Designing a minibinder against an Oscillospiraceae carbohydrate-binding domain-containing protein

The site on this Oscillospiraceae carbohydrate-binding domain-containing protein mixes nonpolar side chains with charged groups and exposed backbone, spread over strands, loops and short helices. A binder has to cover the greasy patches while giving new partners to the polar groups it shields from water.

Target sequence: MSMLVSYSETPLVLDAVSALKVTHYCGHSALDDVYAYFRAFVCGAGLTFSLTSFERRPPRESRVGAALCLDPQAEEYLFFSTNGAMESECALYREQGGGPDLQVRPLALPQQPARFGGSDEQGFYWGCEVLLDEAFLRETFGVRLRPGSVFTGNVYKYAAGEAAFGAAFPSPPGAGLPCRAGFGEFVVVPY

Starting binder, 63 residues: RPPFDIFLENPRFRRPESLASLVREARNIIRAARAYPELLPDYDEEEIEEVERFFRENFGVEL

Folding the sequences together gives this model.
Amino acid sequence: MSMLVSYSETPLVLDAVSALKVTHYCGHSALDDVYAYFRAFVCGAGLTFSLTSFERRPPRESRVGAALCLDPQAEEYLFFSTNGAMESECALYREQGGGPDLQVRPLALPQQPARFGGSDEQGFYWGCEVLLDEAFLRETFGVRLRPGSVFTGNVYKYAAGEAAFGAAFPSPPGAGLPCRAGFGEFVVVPY
Amino acid sequence: RPPFDIFLENPRFRRPESLASLVREARNIIRAARAYPELLPDYDEEEIEEVERFFRENFGVEL
Repeated sequence: MSMLVSYSETPLVLDAVSALKVTHYCGHSALDDVYAYFRAFVCGAGLTFSLTSFERRPPRESRVGAALCLDPQAEEYLFFSTNGAMESECALYREQGGGPDLQVRPLALPQQPARFGGSDEQGFYWGCEVLLDEAFLRETFGVRLRPGSVFTGNVYKYAAGEAAFGAAFPSPPGAGLPCRAGFGEFVVVPY
Repeated sequence: RPPFDIFLENPRFRRPESLASLVREARNIIRAARAYPELLPDYDEEEIEEVERFFRENFGVEL
């Protein structure tokens, strides 16, 4: 099932676009009850995405992450992750034979991730908004996302140091995260 | 491969605000799938009708 990523000439409001939800859990952990999701849109500025987690007091080990293979033909893909204290990490990863995906090198994001948080009828939440601007997309991945663009990826909710995790698309058993073999498809479609 | 299973998996997010967001999301996907069927082939008319029936029967909402 493809995730719809809306394109608009002007920036969208993230609450107005589809949410890709973490629904496939590998193992059992305290995170099984945590609701987490990803939203994204594309405009002239580039790709904007957010990660949201419904946790009142997230421990430092509690993380959300997005793995994005923005050029389906490329060997390397982006993995961004963060926690409630905004201890963010971003790096290139690639598949390797006989093991989990390998971190190749750290990446510097073009802008600092923007923290948000609040509460609603569903509880307290925290999150992070990330802009991968047009220059970053072009220079790092050689891509320009427009209607008809296809890329792959996954979204994770996990605790650092634990084998259990949740993913938006099902991952192969025992593969860990991030894992390109478990990536789903994202399609850019006019809003 | 149900296109909108995720709407059902966490009943805690079916509160009024979450329902409004789910309805907006479903309407947006349906409009996009009808306008650009080649980009969203998993959302054919059979799948759309199933989702429309689900919202009508469970929430009293016409998409």

Nothing here is measured: the structures and the effects on binding are all computed predictions. Each candidate is made from the current lead, initially the starting binder, and is compared with it. Mutated positions always belong to the binder.

The first candidate changes L to V at position 40. Taken alone, this mutation is predicted to make the design bind less tightly. The binder's loop residue L40 rests against target V189, and with valine the binder cannot be placed reliably. The shorter side chain perhaps fails to reach this nonpolar patch.

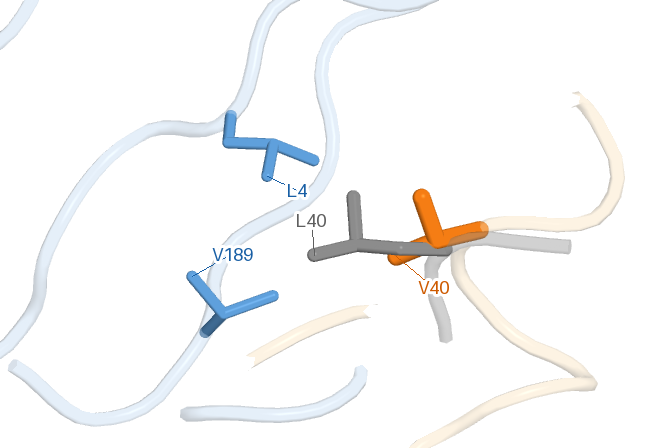
L to V at position 40 beside target L4 and V189, with the old side chain gray, the new one orange and target residues blue. Throughout, dashed lines are the polar contacts of just the one model drawn; the text goes by what most predictions agree on, which may be fewer bonds.

The predicted effect of E to A at position 25 with D to I at position 42 is weaker binding. In the binder's second helix, E25 lies against target S18, hydrogen bonds to the backbone of target A19 and forms a salt bridge with target K21. Binder D42, in a loop, touches target M1. Both carboxylates disappear, and no dependable complex emerges to show which loss matters.

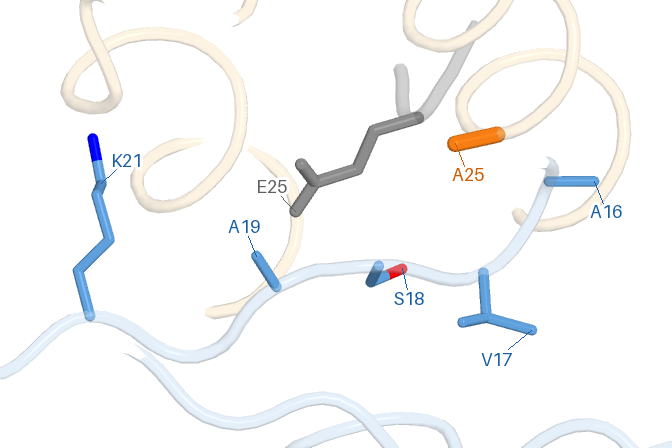
E to A at position 25, with target A16 through A19 and K21.

The candidate with F to W at position 7 and S to M at position 21 is expected to bind more strongly, and it becomes the current lead. In the binder's first helix, F7 grazes target K21, whereas W7 has no lasting partner. In the second, M21 brushes target R39, where S21 has no regular contact. These faint interactions do not explain the gain.

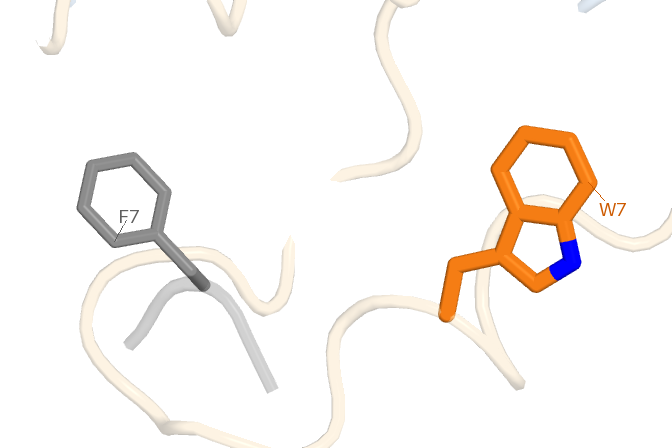
F to W at position 7, with no target residue close enough to draw.

With P to Y at position 16 and L to V at position 39, the binder is predicted to hold the target less tightly than the current lead. Both are loop positions: P16 has no steady partner at this stage, while L39 covers target G148 and V189. The candidate's placement is uncertain. Shortening the leucine is a plausible cause, but so is adding the bulky tyrosine.

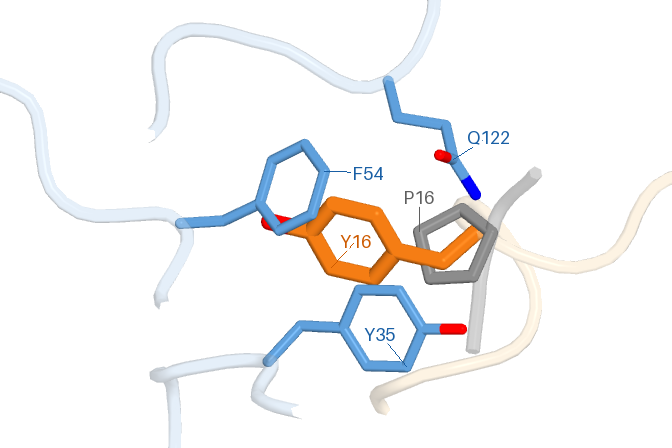
P to Y at position 16, with target Y35, F54 and Q122.

The computed effect of E to Y at position 47 is stronger binding, so the mutation is kept. From the binder's third helix, glutamate only skims target M1, while tyrosine packs against it. An aromatic ring probably offers methionine a better surface than a carboxylate does.

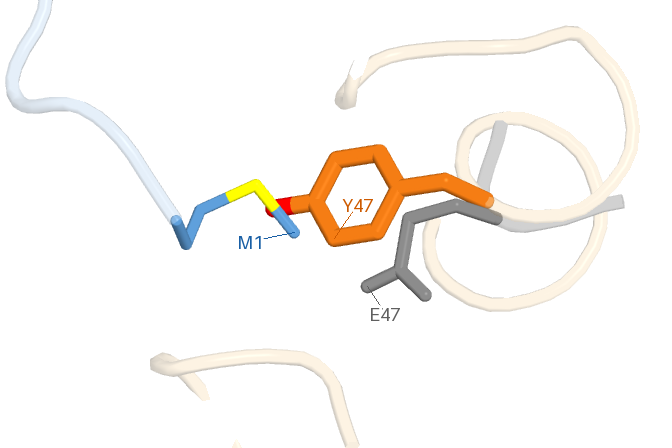
E to Y at position 47, with target M1.

Combining E to Y at position 25 with A to E at position 35 is expected to give much weaker binding than the current lead. Tyrosine cannot keep the salt bridge from binder E25 to target K21, while binder A35, further along the same helix, has no persistent contact to lose. No convincing bound arrangement is found.

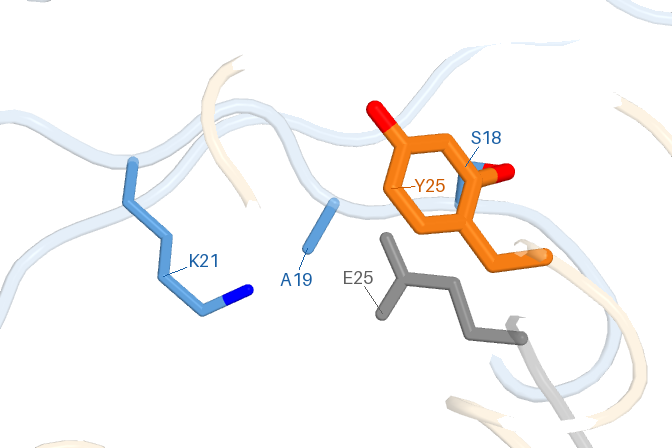
E to Y at position 25, with target S18, A19 and K21.

Taken alone, E to Y at position 25 is predicted to leave the design binding far less tightly, again without a trustworthy placement. The change at position 35 is therefore not needed for the damage. In this background, the ring apparently cannot make up for the glutamate's interactions with target S18, A19 and K21.

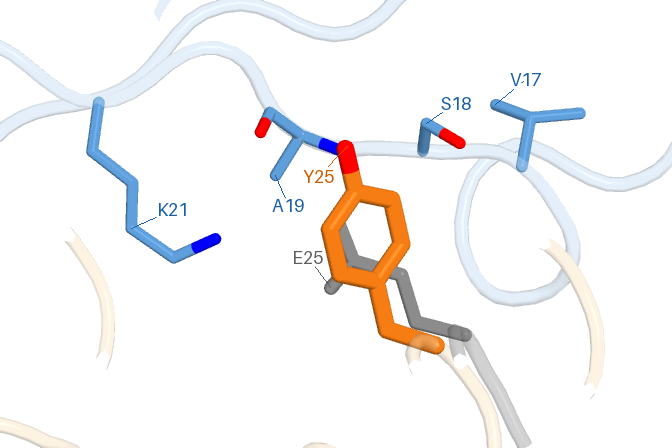
E to Y at position 25, with target V17, S18, A19 and K21.

The modelled effect of E to Q at position 25 with Y to L at position 36 is that binding weakens. Neutral glutamine gives up the salt bridge to target K21 and hydrogen bonds to the backbone of target V17. In the binder's loop, L36 touches target V189 but loses the tyrosine's contact with target P190. The binder shifts, and new packing, such as its I29 against target L4, seems not to repay the losses.

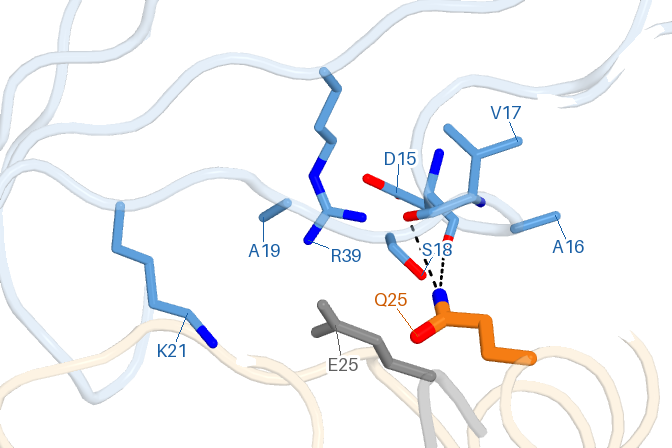
E to Q at position 25, with target D15 through A19, K21 and R39.

The candidate with R to D at position 24 is expected to bind more weakly than the current lead. From the second helix, arginine just reaches target D15 and A16, and aspartate holds no contact. The binder moves, and its N28 loses a hydrogen bond to the backbone of target A16. Repulsion between the new carboxylate and target D15 may contribute.

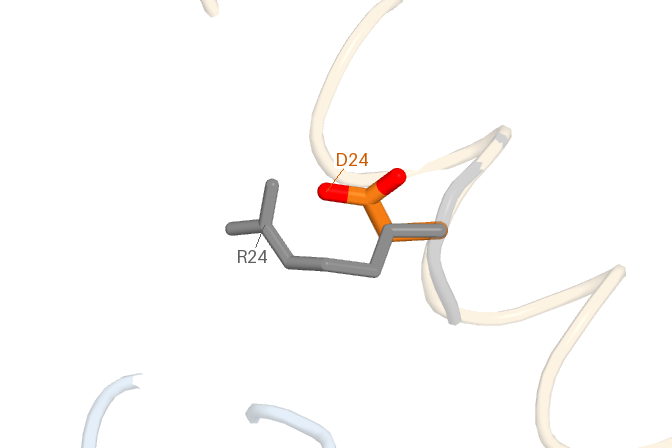
R to D at position 24, with no target residue close enough to draw.

Changing R to S at position 12 and M to Y at position 21 is predicted to loosen binding. The binder's loop residue R12 lies against the target's Y25, a contact that the small serine loses. Binder Y21 only brushes target D15, R39 and Q122. Lost arginine packing could explain the decline, despite new contacts with target Y35 and E121, but neither mutation is tested separately.

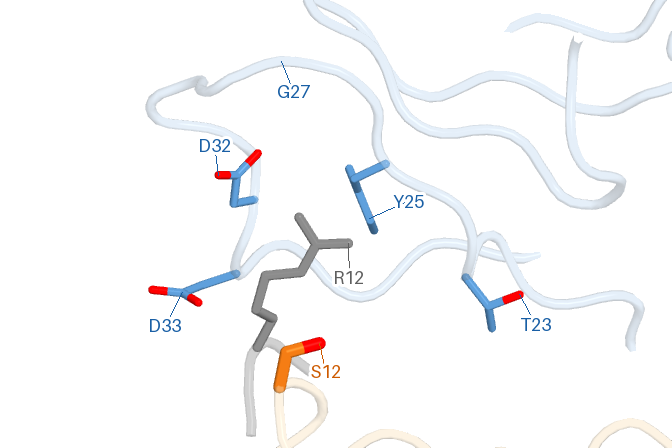
R to S at position 12, with target T23, Y25, G27, D32 and D33.

The predicted effect of D to L at position 5 with E to Y at position 25 is stronger binding, and both enter the current lead. Binder Y25 trades the salt bridge to target K21 for packing along target D15 through S18, with hydrogen bonds to the backbone of target D15 and to target R39. Binder W7 also gains contact with target M3 and A19.

The same tyrosine alone fares badly on the same lead, so position 5 makes the difference, although neither aspartate nor leucine there steadily touches the target. Leucine may stabilize the first helix in a way that lets the ring settle, but the contacts do not establish this.

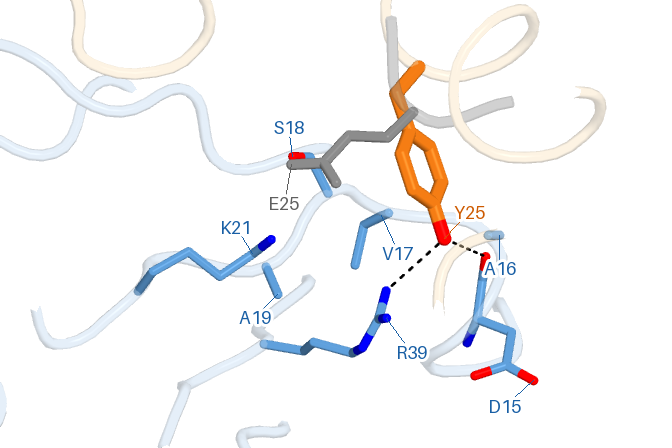
E to Y at position 25, with target D15 through A19, K21 and R39.

The candidate with A to E at position 35 is expected to bind on par with the current lead, and it is not kept. Neither side chain engages the target from this spot in the second helix, which may be why the charge is tolerated. Binder R15 loses contact with target F54 at no evident cost.

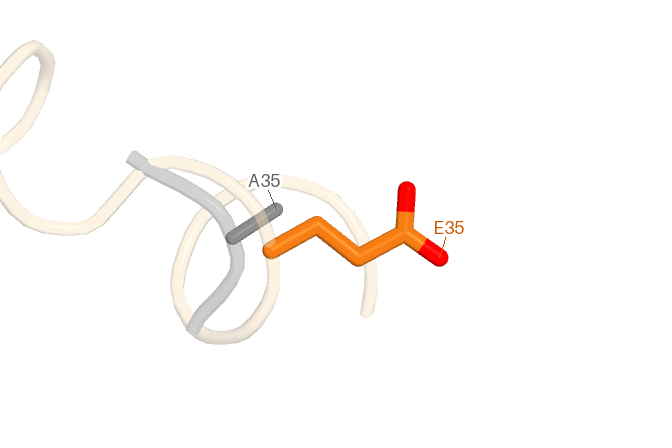
A to E at position 35, with no target residue close enough to draw.

With W to L at position 7 and A to M at position 32, the design is predicted to bind far less tightly. Binder W7 now spreads over target M3, A19, L20 and K21, while binder A32, in the second helix, grazes target L4 and V189. The candidate has no reliable position on the target. Leucine may cover too little surface, or methionine may crowd a tight space.

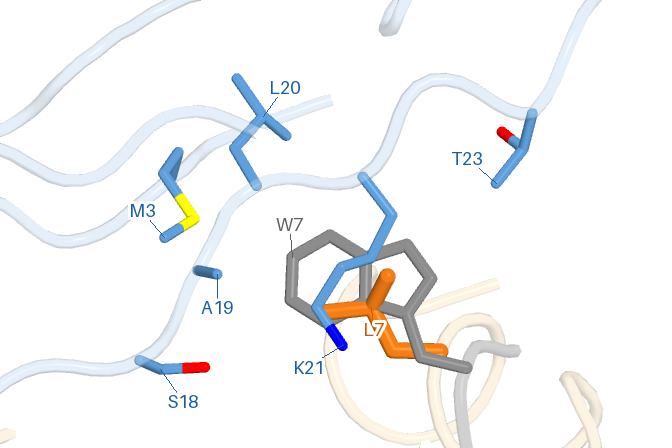
W to L at position 7, with target M3, S18 through K21 and T23.

The computed effect of I to P at position 6 is much weaker binding. Neither residue has a stable target contact here, but binder W7 comes away from target M3, binder P16 leaves target F54, and the backbone of binder F13 loses its hydrogen bond to target Y35. Proline lacks a backbone NH and probably distorts the first helix and the loop after it.

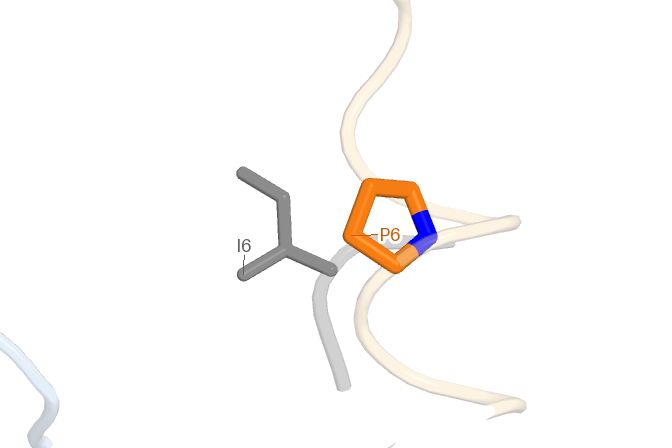
I to P at position 6, with no target residue close enough to draw.

The candidate with F to W at position 13 is expected to bind far more weakly than the current lead. This loop phenylalanine sits against target T23 and Y35, while its backbone hydrogen bonds to target K21 and Y35. With tryptophan the complex is poorly defined, suggesting that a larger ring cannot fit while the backbone stays in place.

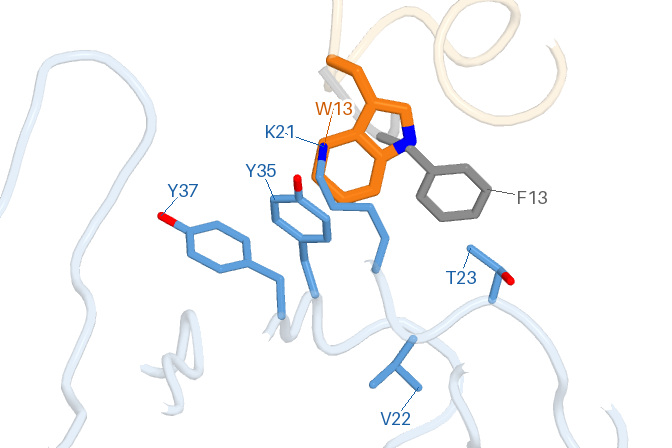
F to W at position 13, with target K21, V22, T23, Y35 and Y37.

Together, W to Y at position 7 and N to M at position 28 are predicted to weaken the binder's grip. Its Y7 touches target L20, K21 and T23 and bonds to the backbone of that lysine, but lacks the tryptophan's contacts with target M3 and A19. In the second helix, M28 skims target S6 in place of target A16 and Y191. Binder Y25 also loses packing against target D15 and A16, so the cost may be spread across both helices.

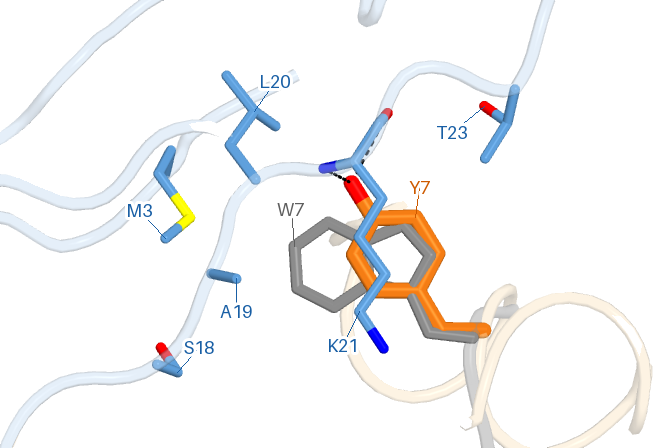
W to Y at position 7, with target M3, S18 through K21 and T23.

The modelled effect of P to G at position 16 is stronger binding, and this candidate becomes the current lead. Proline rests on target Y37 and F54, whereas glycine merely grazes target Q122, so local packing does not explain the gain. A more flexible loop may let the first helix reseat: binder P3 takes over target M3 and L20 from binder W7, and binder I6 meets target M1.

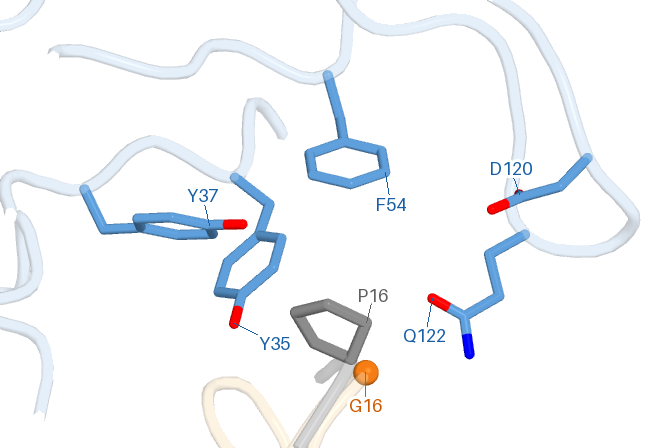
P to G at position 16, with target Y35, Y37, F54, D120 and Q122.

The candidate with W to D at position 7 and Y to L at position 25 is expected to bind much more weakly. Binder D7 forms a salt bridge with target K21 but loses the tryptophan's hydrogen bond to the backbone of target A19. Binder L25 touches only target S18, with none of the tyrosine's hydrogen bonds, and the binder shifts. The new charge pair seems a poor exchange for rings that both pack and hydrogen bond.

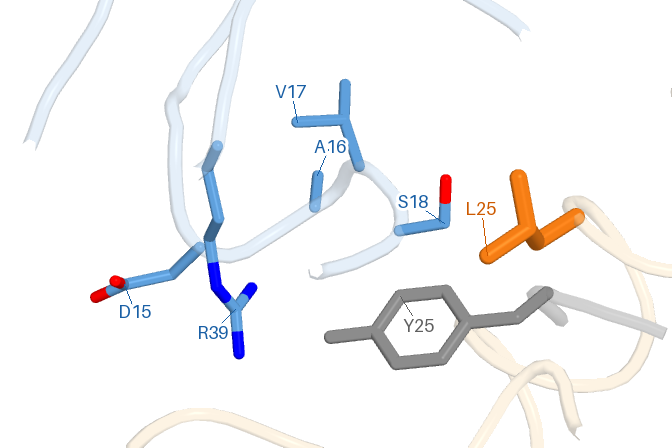
Y to L at position 25, with target D15 through S18 and R39.

The best design overall is the candidate that introduces glycine at position 16, and it is predicted to bind far more strongly than the start. It carries D to L at position 5, F to W at position 7, P to G at position 16, S to M at position 21, E to Y at position 25 and E to Y at position 47.

Final sequence: RPPFLIWLENPRFRRGESLAMLVRYARNIIRAARAYPELLPDYDEEYIEEVERFFRENFGVEL

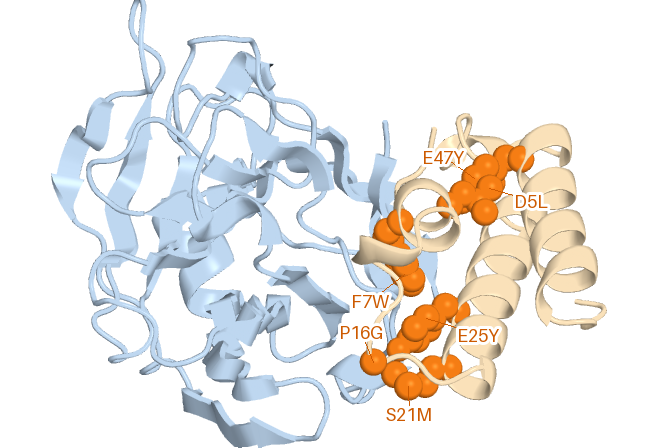
The whole final complex, with the target pale blue, the binder pale orange and side chains that differ from the start as orange spheres.

Against this target, the predictions favor aromatic side chains that can also hydrogen bond. Tyrosine at binder position 25 covers target D15 through S18 and reaches target R39, but it is favored only alongside leucine at position 5; without that leucine, glutamate paired with target K21 does better. Tryptophan at position 7 suits target A19 and K21. In the following loop, the preference is for arginine at 12, phenylalanine at 13 and glycine at 16. In the final model, binder R15 also lies against target Y35 and F54, and binder E17 pairs with target K21 and R39.

Near the target's chain ends, the predictions favor ample nonpolar surface: binder P3, I6 and Y47 toward target M1, and binder Y36, L39 and L40 around target V187, V189 and P190. They disfavor proline at position 6, tryptophan at 13, aspartate in place of arginine at 24 and valine at 40. Smaller side chains at positions 7, 12, 36 and 39 also look unfavorable, though that evidence comes only from paired mutations.